# Shaping a nanobody against NrdR

A phenylalanine on a helix of the transcriptional repressor NrdR lay where two loops of a nanobody converged, in a hydrophobic patch bordered by lysines and arginines. Every structure and outcome described here was computed, and no affinity was measured.

Target sequence: MKKKLRRGMLKALEKRPVNSDDIEMSISHIKSQLRATGEREVSASMVGNLVMEALKKLDKVAYIRFASVYRSFEDIREFGEEIAKLQD

Starting nanobody: QVQLVESGGGLVQPGGSLRLSCAASGFSIGTALMTWVRQAPGKGPEWIADILGGIIAYRDDSTKGRFTISRDNAKNTLYLQMTSLKPEDTALYYCTAEIILGFGYLGGDEYRGPGTQVTVSS

Co-folded model of the target and the binder:
């Protein structure tokens, strides 16, 4: 779980202009939020949502990269709607 | 089949202007992360700017304010408007595309055009 969270974050942020301190702070925050739930097992959807919220603050392109996989965008209209939300 | 073809390069005097074009086919640039990159001899690549939908980022401090990225979705063409050109801007300029729709994997191969040479000299 820890290695998958970090790997997913870093992959989404590959070649994006985001400094490593901000990335590490976001990872630590997500881990803290997950521990605060008290759950022994954490759902993939909960982790995915926390990652998407963090990426949206860090870099909007990284958010779209991650969301395209996580939400399984297969419809060009869904993709366009998600991009439009970020332009607001 | 994905294809990117750059044009608009050439020889220009310092202080001059050029507009580079990157004509894309085989995909819609409106759903791709489009990037302008330059590379001078003996140097690594320098990422100038990128655009995804309405999201623009300028990634190179030395060209900020002088170079402007834009696109025309109807022509499926990416642009780089360059002004106040300096000899240091001499490089091969090329565009890249990352198509983000529906592939199920983060990141991966980028498509790249052959580039257009810009030479800034007296």
């Amino acid at each position: 779980m820890k290695k998958k969270l970090r790997r997913g974050m870093l992959k989404a942020l590959e070649k994006r202009p985001v400094n490593s301190d901000d990335i590490e702070m976001s990872i630590s925050h997500i881990k803290s939020q997950l521990r605060a739930t008290g759950e022994r097992e954490v759902s993939a959807s909960m982790v995915g949502n926390l990652v998407m919220e963090a990426l949206k603050k860090l870099d909007k392109v990284a958010y779209i990269r991650f969301a395209s996989v996580y939400r399984s965008f297969e419809d060009i209209r869904e993709f366009g709607e998600e991009i439009a939300k970020l332009q607001d | 089949q994905v294809q990117l073809v750059e044009s608009g390069g050439g020889l220009v005097q310092p202080g001059g202007s050029l507009r580079l074009s990157c004509a894309a086919s085989g995909f819609s640039i409106g759903t791709a992360l489009m990037t302008w990159v330059r590379q001078a001899p003996g140097k690594g690549p320098e990422w100038i700017a990128d655009i995804l939908g309405g999201i623009i980022a300028y990634r190179d401090d030395s060209t900020k304010g002088r170079f402007t990225i834009s696109r025309d979705n109807a022509k499926n063409t990416l642009y780089l408007q360059m002004t106040s050109l300096k000899p240091e801007d001499t490089a091969l300029y090329y565009c890249t595309a990352e198509i983000i729709l529906g592939f199920g994997y983060l990141g991966g191969d980028e498509y790249r055009g052959p580039g257009t040479q810009v030479t800034v000299s007296s």

Numbering runs sequentially along each chain, not by an antibody scheme. Substitutions were always in the binder, and each candidate was compared with the parent sequence, the best design up to that point.

At the start, binder Thr31, Ile100 and Leu101 met that phenylalanine, target Phe79. Binder Asp50, Glu98 and Glu110 formed salt bridges with target Arg16, Arg65 and Lys15, respectively.

## 1. Gly102→Val + Tyr105→Trp

In CDR3, Gly102 grazed target Phe73, and Tyr105 rested on target Lys11. Introducing these substitutions was predicted to lower binding, and the parent sequence stayed. The candidate could not be placed reliably on the target, so crowding by the larger side chains was only a guess.

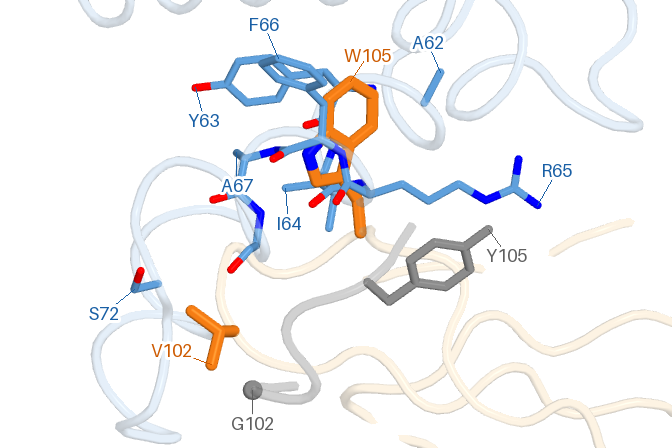
Tyr105→Trp + Gly102→Val laid onto the parent's pose near target Arg65, Phe66 and Ser68, with old side chains gray, new ones orange and target residues blue. Here and below, any dashes link polar atoms that lie close in one sampled model; the description keeps to bonds found in a majority of the models.

## 2. Gly30→Leu + Phe103→Arg + Gly104→Ile + Tyr105→Pro

Gly30 in CDR1 brushed target Phe79. In CDR3, Phe103 had no lasting partner, Gly104 skimmed target Val69, and Tyr105 lay against target Lys11. According to the prediction, this variant bound better, and it became the parent sequence.

Leu30 settled against target Ile76, the other new residues made no consistent contact, and binder Thr31 left target Phe79. The leucine's hydrophobic contact may have helped, but no substitution was tested alone.

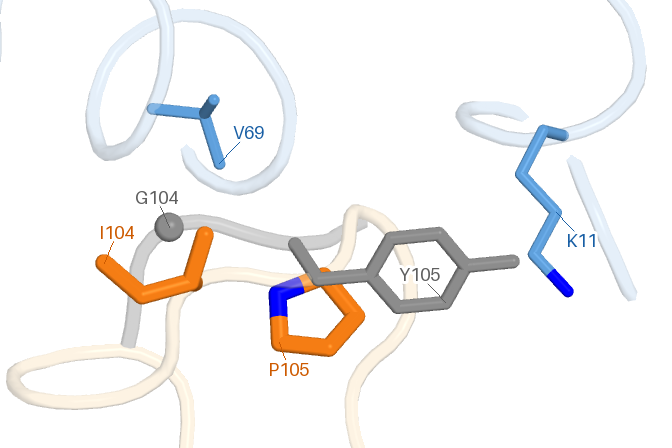
Tyr105→Pro + Gly104→Ile beside target Lys11 and Val69.

## 3. Ala57→Thr

Ala57 in CDR2 only just reached target Arg16. For this variant, binding was expected to be stronger than the parent's, and the substitution was carried forward. Thr57 hydrogen-bonded to that arginine, probably benefiting from a hydroxyl that alanine lacks.

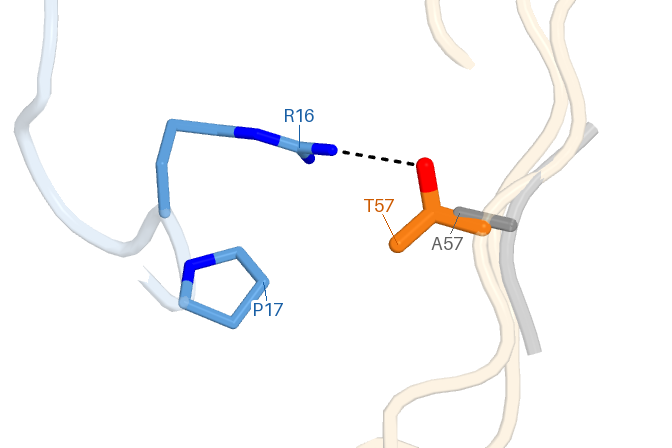
Ala57→Thr beside target Arg16 and Pro17.

## 4. Thr57→Ser + Arg59→Lys + Ile100→Leu + Leu101→Val

Thr57 hydrogen-bonded to target Arg16, and Arg59 to the backbone of target Lys15. In CDR3, Ile100 met target Arg65 and Phe79, while Leu101 covered target Phe73 through Ile76, plus Phe79. The modelled complex was likely far looser than the parent's, and the candidate was dropped.

Ser57 kept its hydrogen bond, but Lys59 disengaged. Leu100 met target Ser68 and Phe79, and Val101 retained only target Asp75 and Phe79. Each exchange looked conservative, yet together they apparently sacrificed both polar and hydrophobic fit.

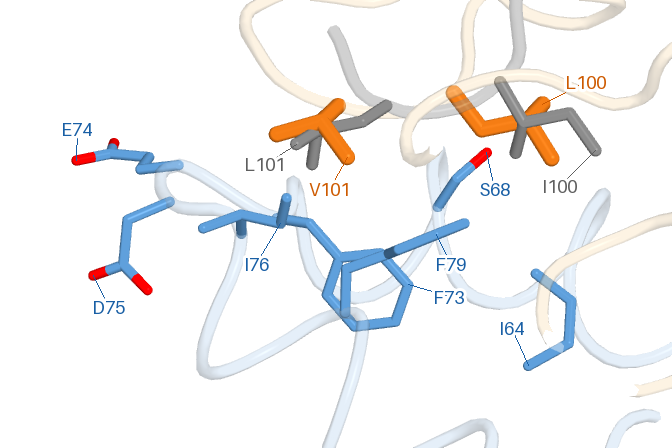
Leu101→Val + Ile100→Leu among target Ser68, Phe73, Ile76 and Phe79.

## 5. Leu33→Phe + Leu101→Val

Leu33 in CDR1 sat against target Val61, and Leu101 spanned the target patch around Phe73 and Phe79. Following these substitutions, predicted binding was greatly reduced, and neither was kept.

Phe33 additionally reached target Arg65, but Val101 held only target Phe79, and binder Leu52 and Ile55 left target Ile83. Valine's shorter reach, phenylalanine's bulk or both could have been responsible.

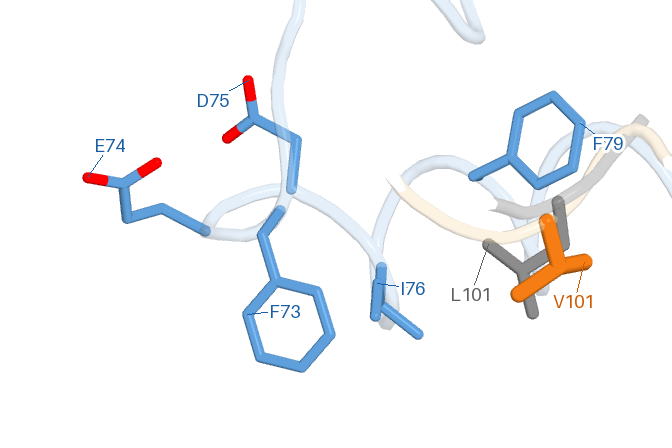
Leu101→Val beside target Phe73, Ile76 and Phe79.

## 6. Ile55→Asn

Ile55 in CDR2 nestled against target Lys60, Ile83 and Leu86. The thing to know about this substitution was that it sharply weakened the predicted interaction, so isoleucine stayed. Asn55 retained only target Lys60, suggesting that a polar amide was a poor match for the aliphatic side chains on the target's last helix.

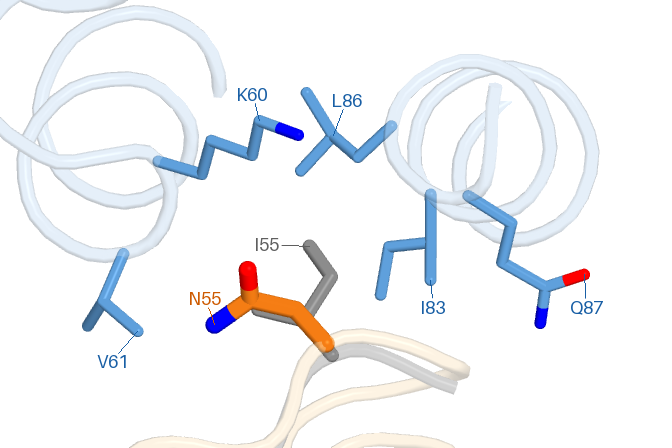
Ile55→Asn beside target Lys60, Ile83 and Leu86.

## 7. Gly54→Thr + Thr57→Lys + Arg59→Tyr + Arg103→Tyr

Gly54, Thr57 and Arg59 hydrogen-bonded to target Gln87, Arg16 and Lys15, respectively, while Arg103 had no regular partner. Introducing this set was predicted to lower binding severely, and it was discarded.

Thr54 still bonded to target Gln87, and Tyr103 remained unengaged. Lys57 and Tyr59 leaned on target Pro17 and lost their predecessors' hydrogen bonds, although Tyr59 found a new one to target Arg16. This rearrangement, with a lysine brought near a positive loop, may have been costly.

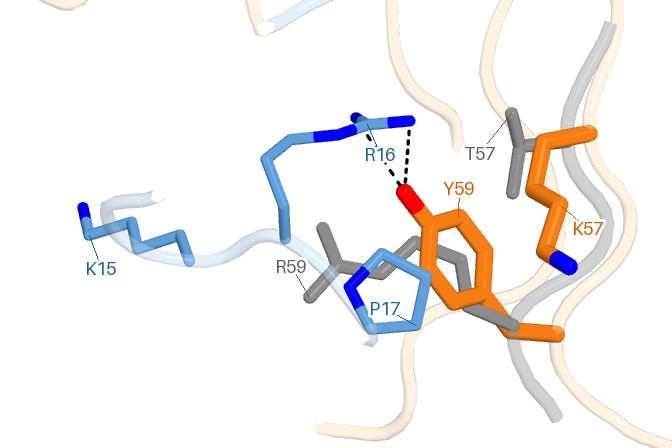
Arg59→Tyr + Thr57→Lys beside target Lys15, Arg16 and Pro17.

## 8. Gly53→Ala + Gly54→Arg

In CDR2, Gly53 grazed target Ile83, and Gly54 made a backbone hydrogen bond with target Gln87. According to the prediction, this variant bound worse than the parent sequence, which stayed.

Ala53 and Arg54 pressed against the same partners, but the hydrogen bond disappeared and binder Ile55 left target Ile83 and Leu86. The glycines may have allowed a turn that seated their hydrophobic neighbours.

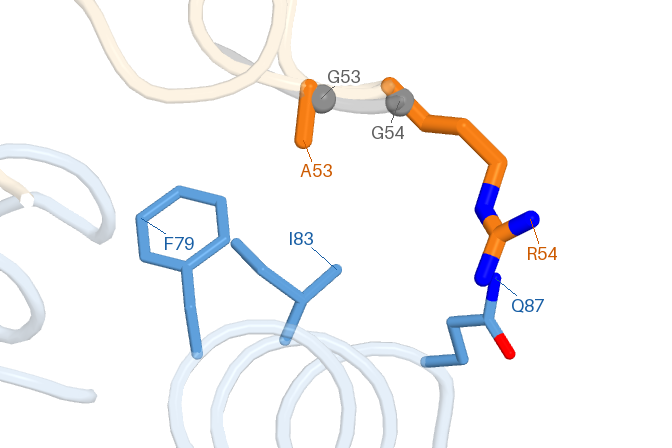
Gly54→Arg + Gly53→Ala near target Ile83 and Gln87.

## 9. Ile100→Leu + Leu101→Gly

Ile100 lay against target Arg65 and Phe79, and Leu101 covered the adjoining aromatic patch. For this variant, binding was expected to be weaker, and it was set aside.

Leu100 kept both partners, whereas Gly101 merely skimmed target Ser68, Phe73 and Phe79. Lost hydrophobic burial was a plausible cause. The penalty was milder than in the Val101 candidates, but their accompanying substitutions differed.

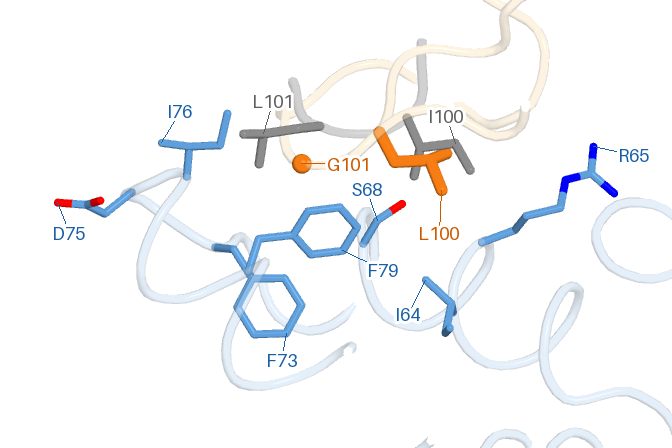
Leu101→Gly + Ile100→Leu among target Arg65, Phe73 and Phe79.

## 10. Arg59→Gly

Arg59 in CDR2 hydrogen-bonded to the backbone of target Lys15, despite lying near the positive charge of target Arg16. The modelled complex bearing glycine was likely much looser, so arginine stayed.

Gly59 made no lasting contact, and packing on target Ile83 and Arg65 suffered elsewhere. Arginine's reach and hydrogen bond apparently outweighed any repulsion.

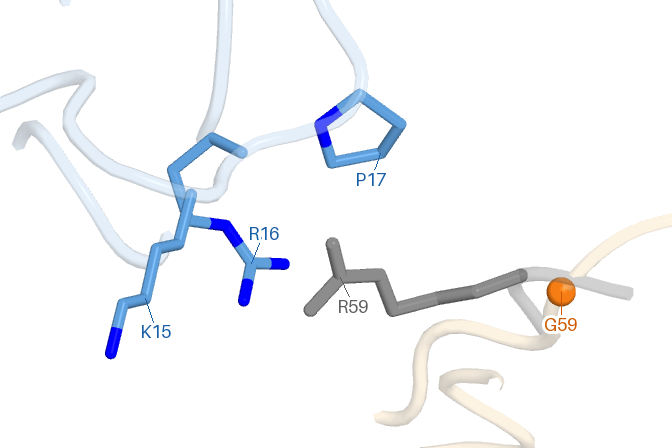
Arg59→Gly beside target Lys15 and Arg16.

## 11. Glu98→Arg

Glu98 in CDR3 formed a salt bridge with target Arg65. Following the charge reversal, computed binding was greatly reduced, and glutamate was retained. No dependable binding geometry emerged, but turning an attraction into a repulsion was the likely cause.

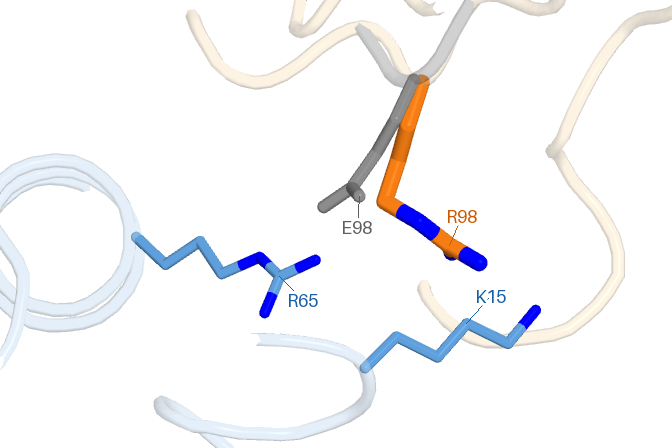
Glu98→Arg laid onto the parent's pose near target Lys15 and Arg65.

## 12. Leu101→Phe + Leu106→Tyr

Leu101 covered the target patch around Phe73 and Phe79, while Leu106, also in CDR3, brushed target Lys11. The thing to know about this pair was that it strengthened the predicted interaction, giving a new parent sequence.

Phe101 lay against target Phe73, Asp75, Ile76 and Phe79, plausibly a good aromatic match, while Tyr106 stayed peripheral. Binder Thr57 switched to a backbone hydrogen bond with target Arg16, and binder Tyr58 reached target Pro17.

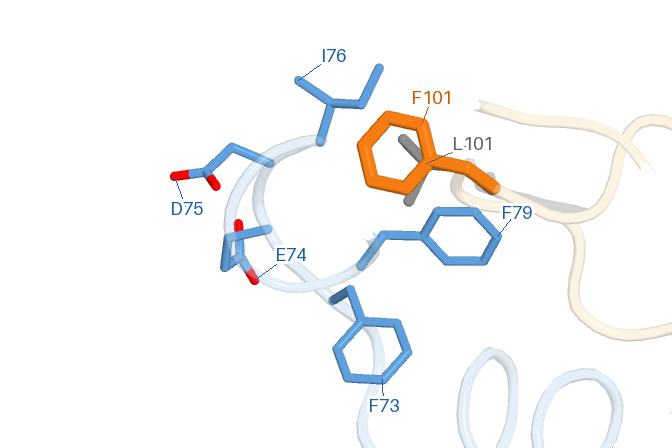
Leu101→Phe among target Phe73, Ile76 and Phe79.

## 13. Phe101→Val + Pro105→Ile

Phe101 occupied that aromatic patch, and Pro105 had no settled partner. Introducing these substitutions was predicted to lower binding steeply, and both were dropped.

Val101 lost target Phe73 and Ile76, while Ile105 engaged nothing consistently. Valine again seemed too short to span the patch, although it was not tested alone.

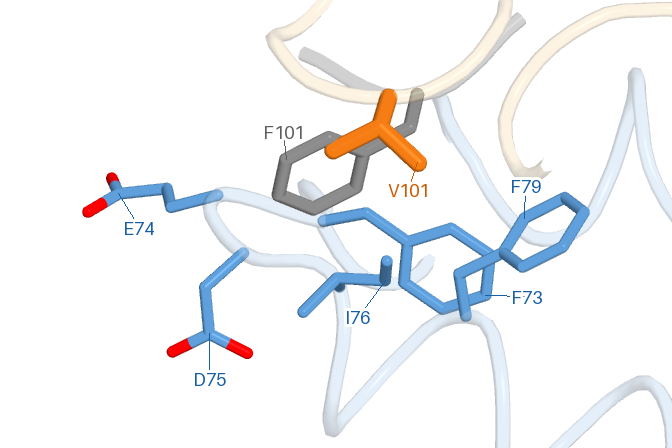
Phe101→Val beside target Phe73, Ile76 and Phe79.

## 14. Tyr106→Leu

Tyr106 made only glancing contact with target Lys11. For this variant, binding was expected to be on par with the parent's, so the parent sequence stayed.

Leu106 met target Lys11, Arg65 and Val69, yet the added contacts brought no clear benefit. Because tyrosine was dispensable, Phe101 probably accounted for the gain in candidate 12.

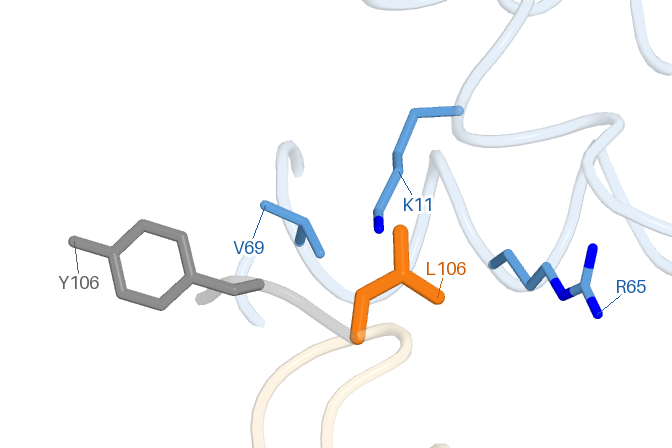
Tyr106→Leu beside target Lys11, Arg65 and Val69.

## 15. Leu30→Gly + Leu33→Phe + Leu52→Pro + Glu98→Tyr

Leu30 skimmed target Ile76 and Phe79, and Leu33 met target Val61. Leu52 lay among target Val61, Ile64 and Ile83, and Glu98 paired with target Arg65. The modelled complex was likely far looser, and the candidate was rejected.

Its placement was too uncertain to read contacts. Removing the salt bridge or constraining CDR2 with proline could each have contributed.

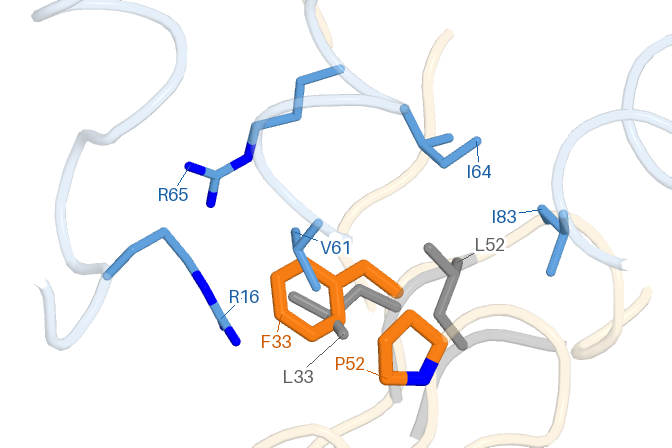
Leu52→Pro + Leu33→Phe laid onto the parent's pose near target Val61, Ile64 and Ile83.

## 16. Pro105→Tyr + Tyr106→Leu

Pro105 lacked a regular partner, and Tyr106 grazed target Lys11. Following these substitutions, predicted binding was enhanced, and both were carried forward.

Tyr105 brushed target Val69, while Leu106 settled among target Lys11, Arg65, Phe66 and Val69. Since Leu106 alone had been neutral, replacing Pro105 appeared decisive in this background. Tyrosine's faint contact explained little, so the benefit may have come from freeing the backbone.

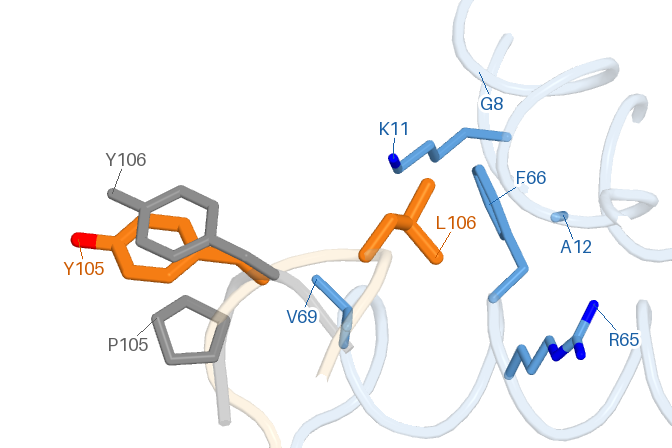
Tyr106→Leu + Pro105→Tyr among target Lys11, Arg65, Phe66 and Val69.

## 17. Leu30→Ile + Ile100→Leu + Phe101→Gly + Leu106→Lys

Leu30 grazed target Phe79. Ile100 met target Ile64, Arg65 and Phe79, with a backbone hydrogen bond to target Ser68. Phe101 filled the aromatic patch, and Leu106 lay by target Lys11 and Arg65. According to the prediction, this variant bound far worse, and it was not kept.

The binder shifted: Ile30 skimmed target Gly80 and Ile83, Leu100 retained only target Phe79, Gly101 hardly touched, and Lys106 disengaged. Lost hydrophobic surface and added positive charge may both have mattered.

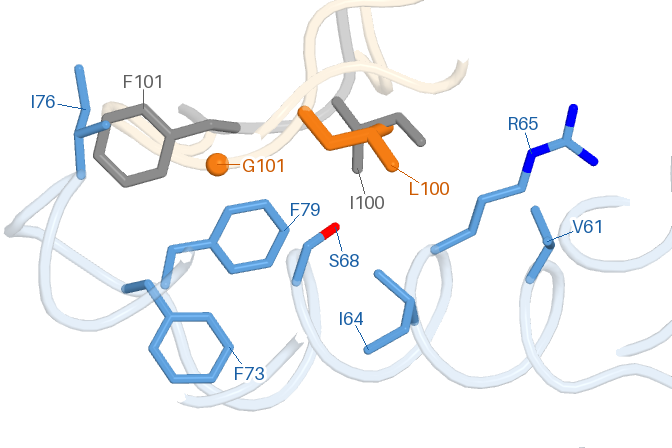
Ile100→Leu + Phe101→Gly among target Ile64, Arg65, Phe73 and Phe79.

## 18. Ile100→Leu + Phe101→Ser + Gly107→Gln + Glu110→Tyr

Ile100 and Phe101 shared target Phe79. Further along CDR3, Gly107 brushed target Lys11, and Glu110 formed a salt bridge with target Lys15. The thing to know about this set was that it greatly weakened the computed interaction, leaving the parent sequence in place.

Leu100 kept only target Phe79, Gln107 remained marginal, and Ser101 and Tyr110 found no stable partners. Losing aromatic packing together with a charge pair was a likely explanation.

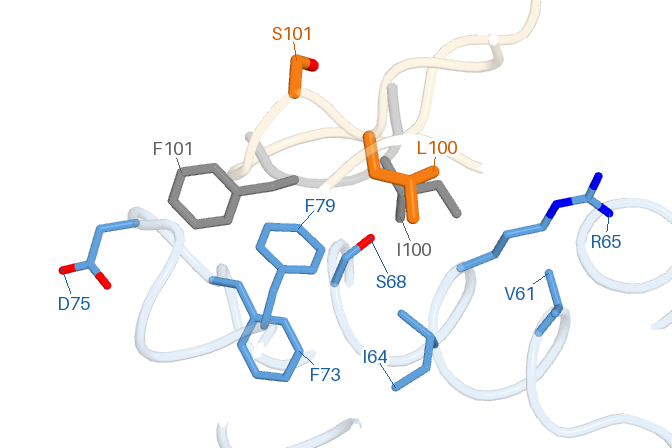
Ile100→Leu + Phe101→Ser among target Ile64, Phe73 and Phe79.

## 19. Ser28→Thr + Ile100→Leu + Phe101→Gly + Ile104→Gly

Ser28 in CDR1 had no lasting contact, Ile100 and Phe101 covered the surface around target Phe79, and Ile104 skimmed target Val69. Introducing these substitutions was predicted to lower binding greatly, and none was kept.

Thr28 and Gly104 were unengaged, Leu100 met only target Phe79, and Gly101 scarcely reached the surface. Thinner packing at binder positions 100 and 101 was again the probable cause, though not an isolated one.

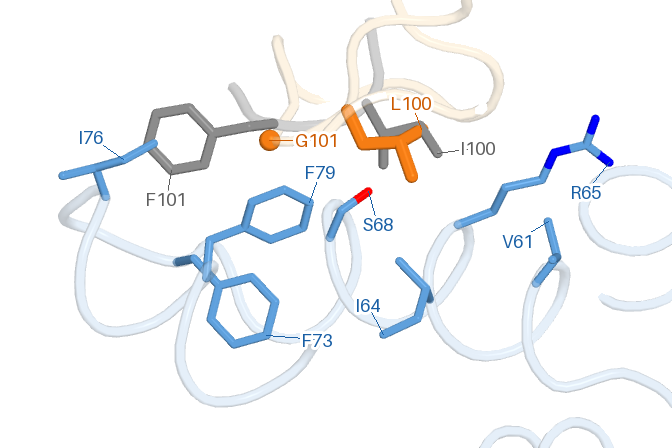
Ile100→Leu + Phe101→Gly near target Ser68, Phe73, Ile76 and Phe79.

## What this target wants from a binder

Candidate 16 was the best overall, with a confidently modelled interface and predicted binding far better than the start's. It carried Gly30→Leu + Ala57→Thr + Leu101→Phe + Phe103→Arg + Gly104→Ile.

Final nanobody: QVQLVESGGGLVQPGGSLRLSCAASGFSILTALMTWVRQAPGKGPEWIADILGGIITYRDDSTKGRFTISRDNAKNTLYLQMTSLKPEDTALYYCTAEIIFGRIYLGGDEYRGPGTQVTVSS

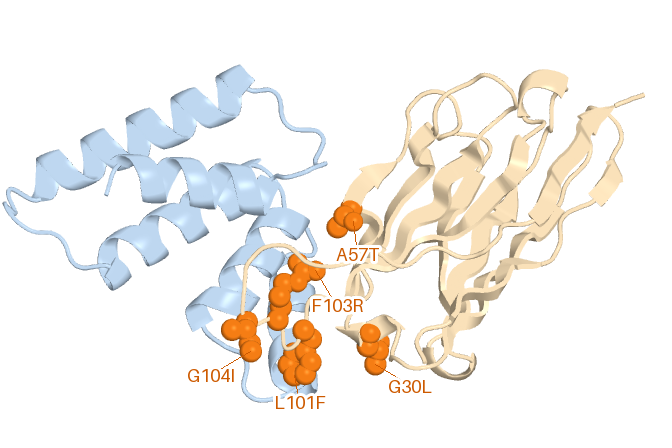
The whole final complex, with the target pale blue, the binder pale orange and side chains that differ from the start as orange spheres.

The predictions favored broad hydrophobic coverage. Binder position 101 did best with an aromatic ring against target Phe73, Ile76 and Phe79, and position 55 with an aliphatic side chain against target Ile83 and Leu86. Binder Leu33, Leu52, Ile100 and Leu106 completed that surface, although their individual value was less certain.

Around it, the favored designs paired acidic binder residues at 50, 98 and 110 with target Arg16, Arg65 and Lys15, with the clearest evidence for Glu98. They also kept binder Thr57 and Arg59, though the arginine's earlier hydrogen bond was not evident in the final model.

The predictions argued against reversing the charge at binder position 98, placing a polar amide at 55 or stripping the side chain from 59. With less certainty, since those substitutions came in groups, they also disfavored small residues at 101, proline at 105 and added bulk at glycines 53 and 54.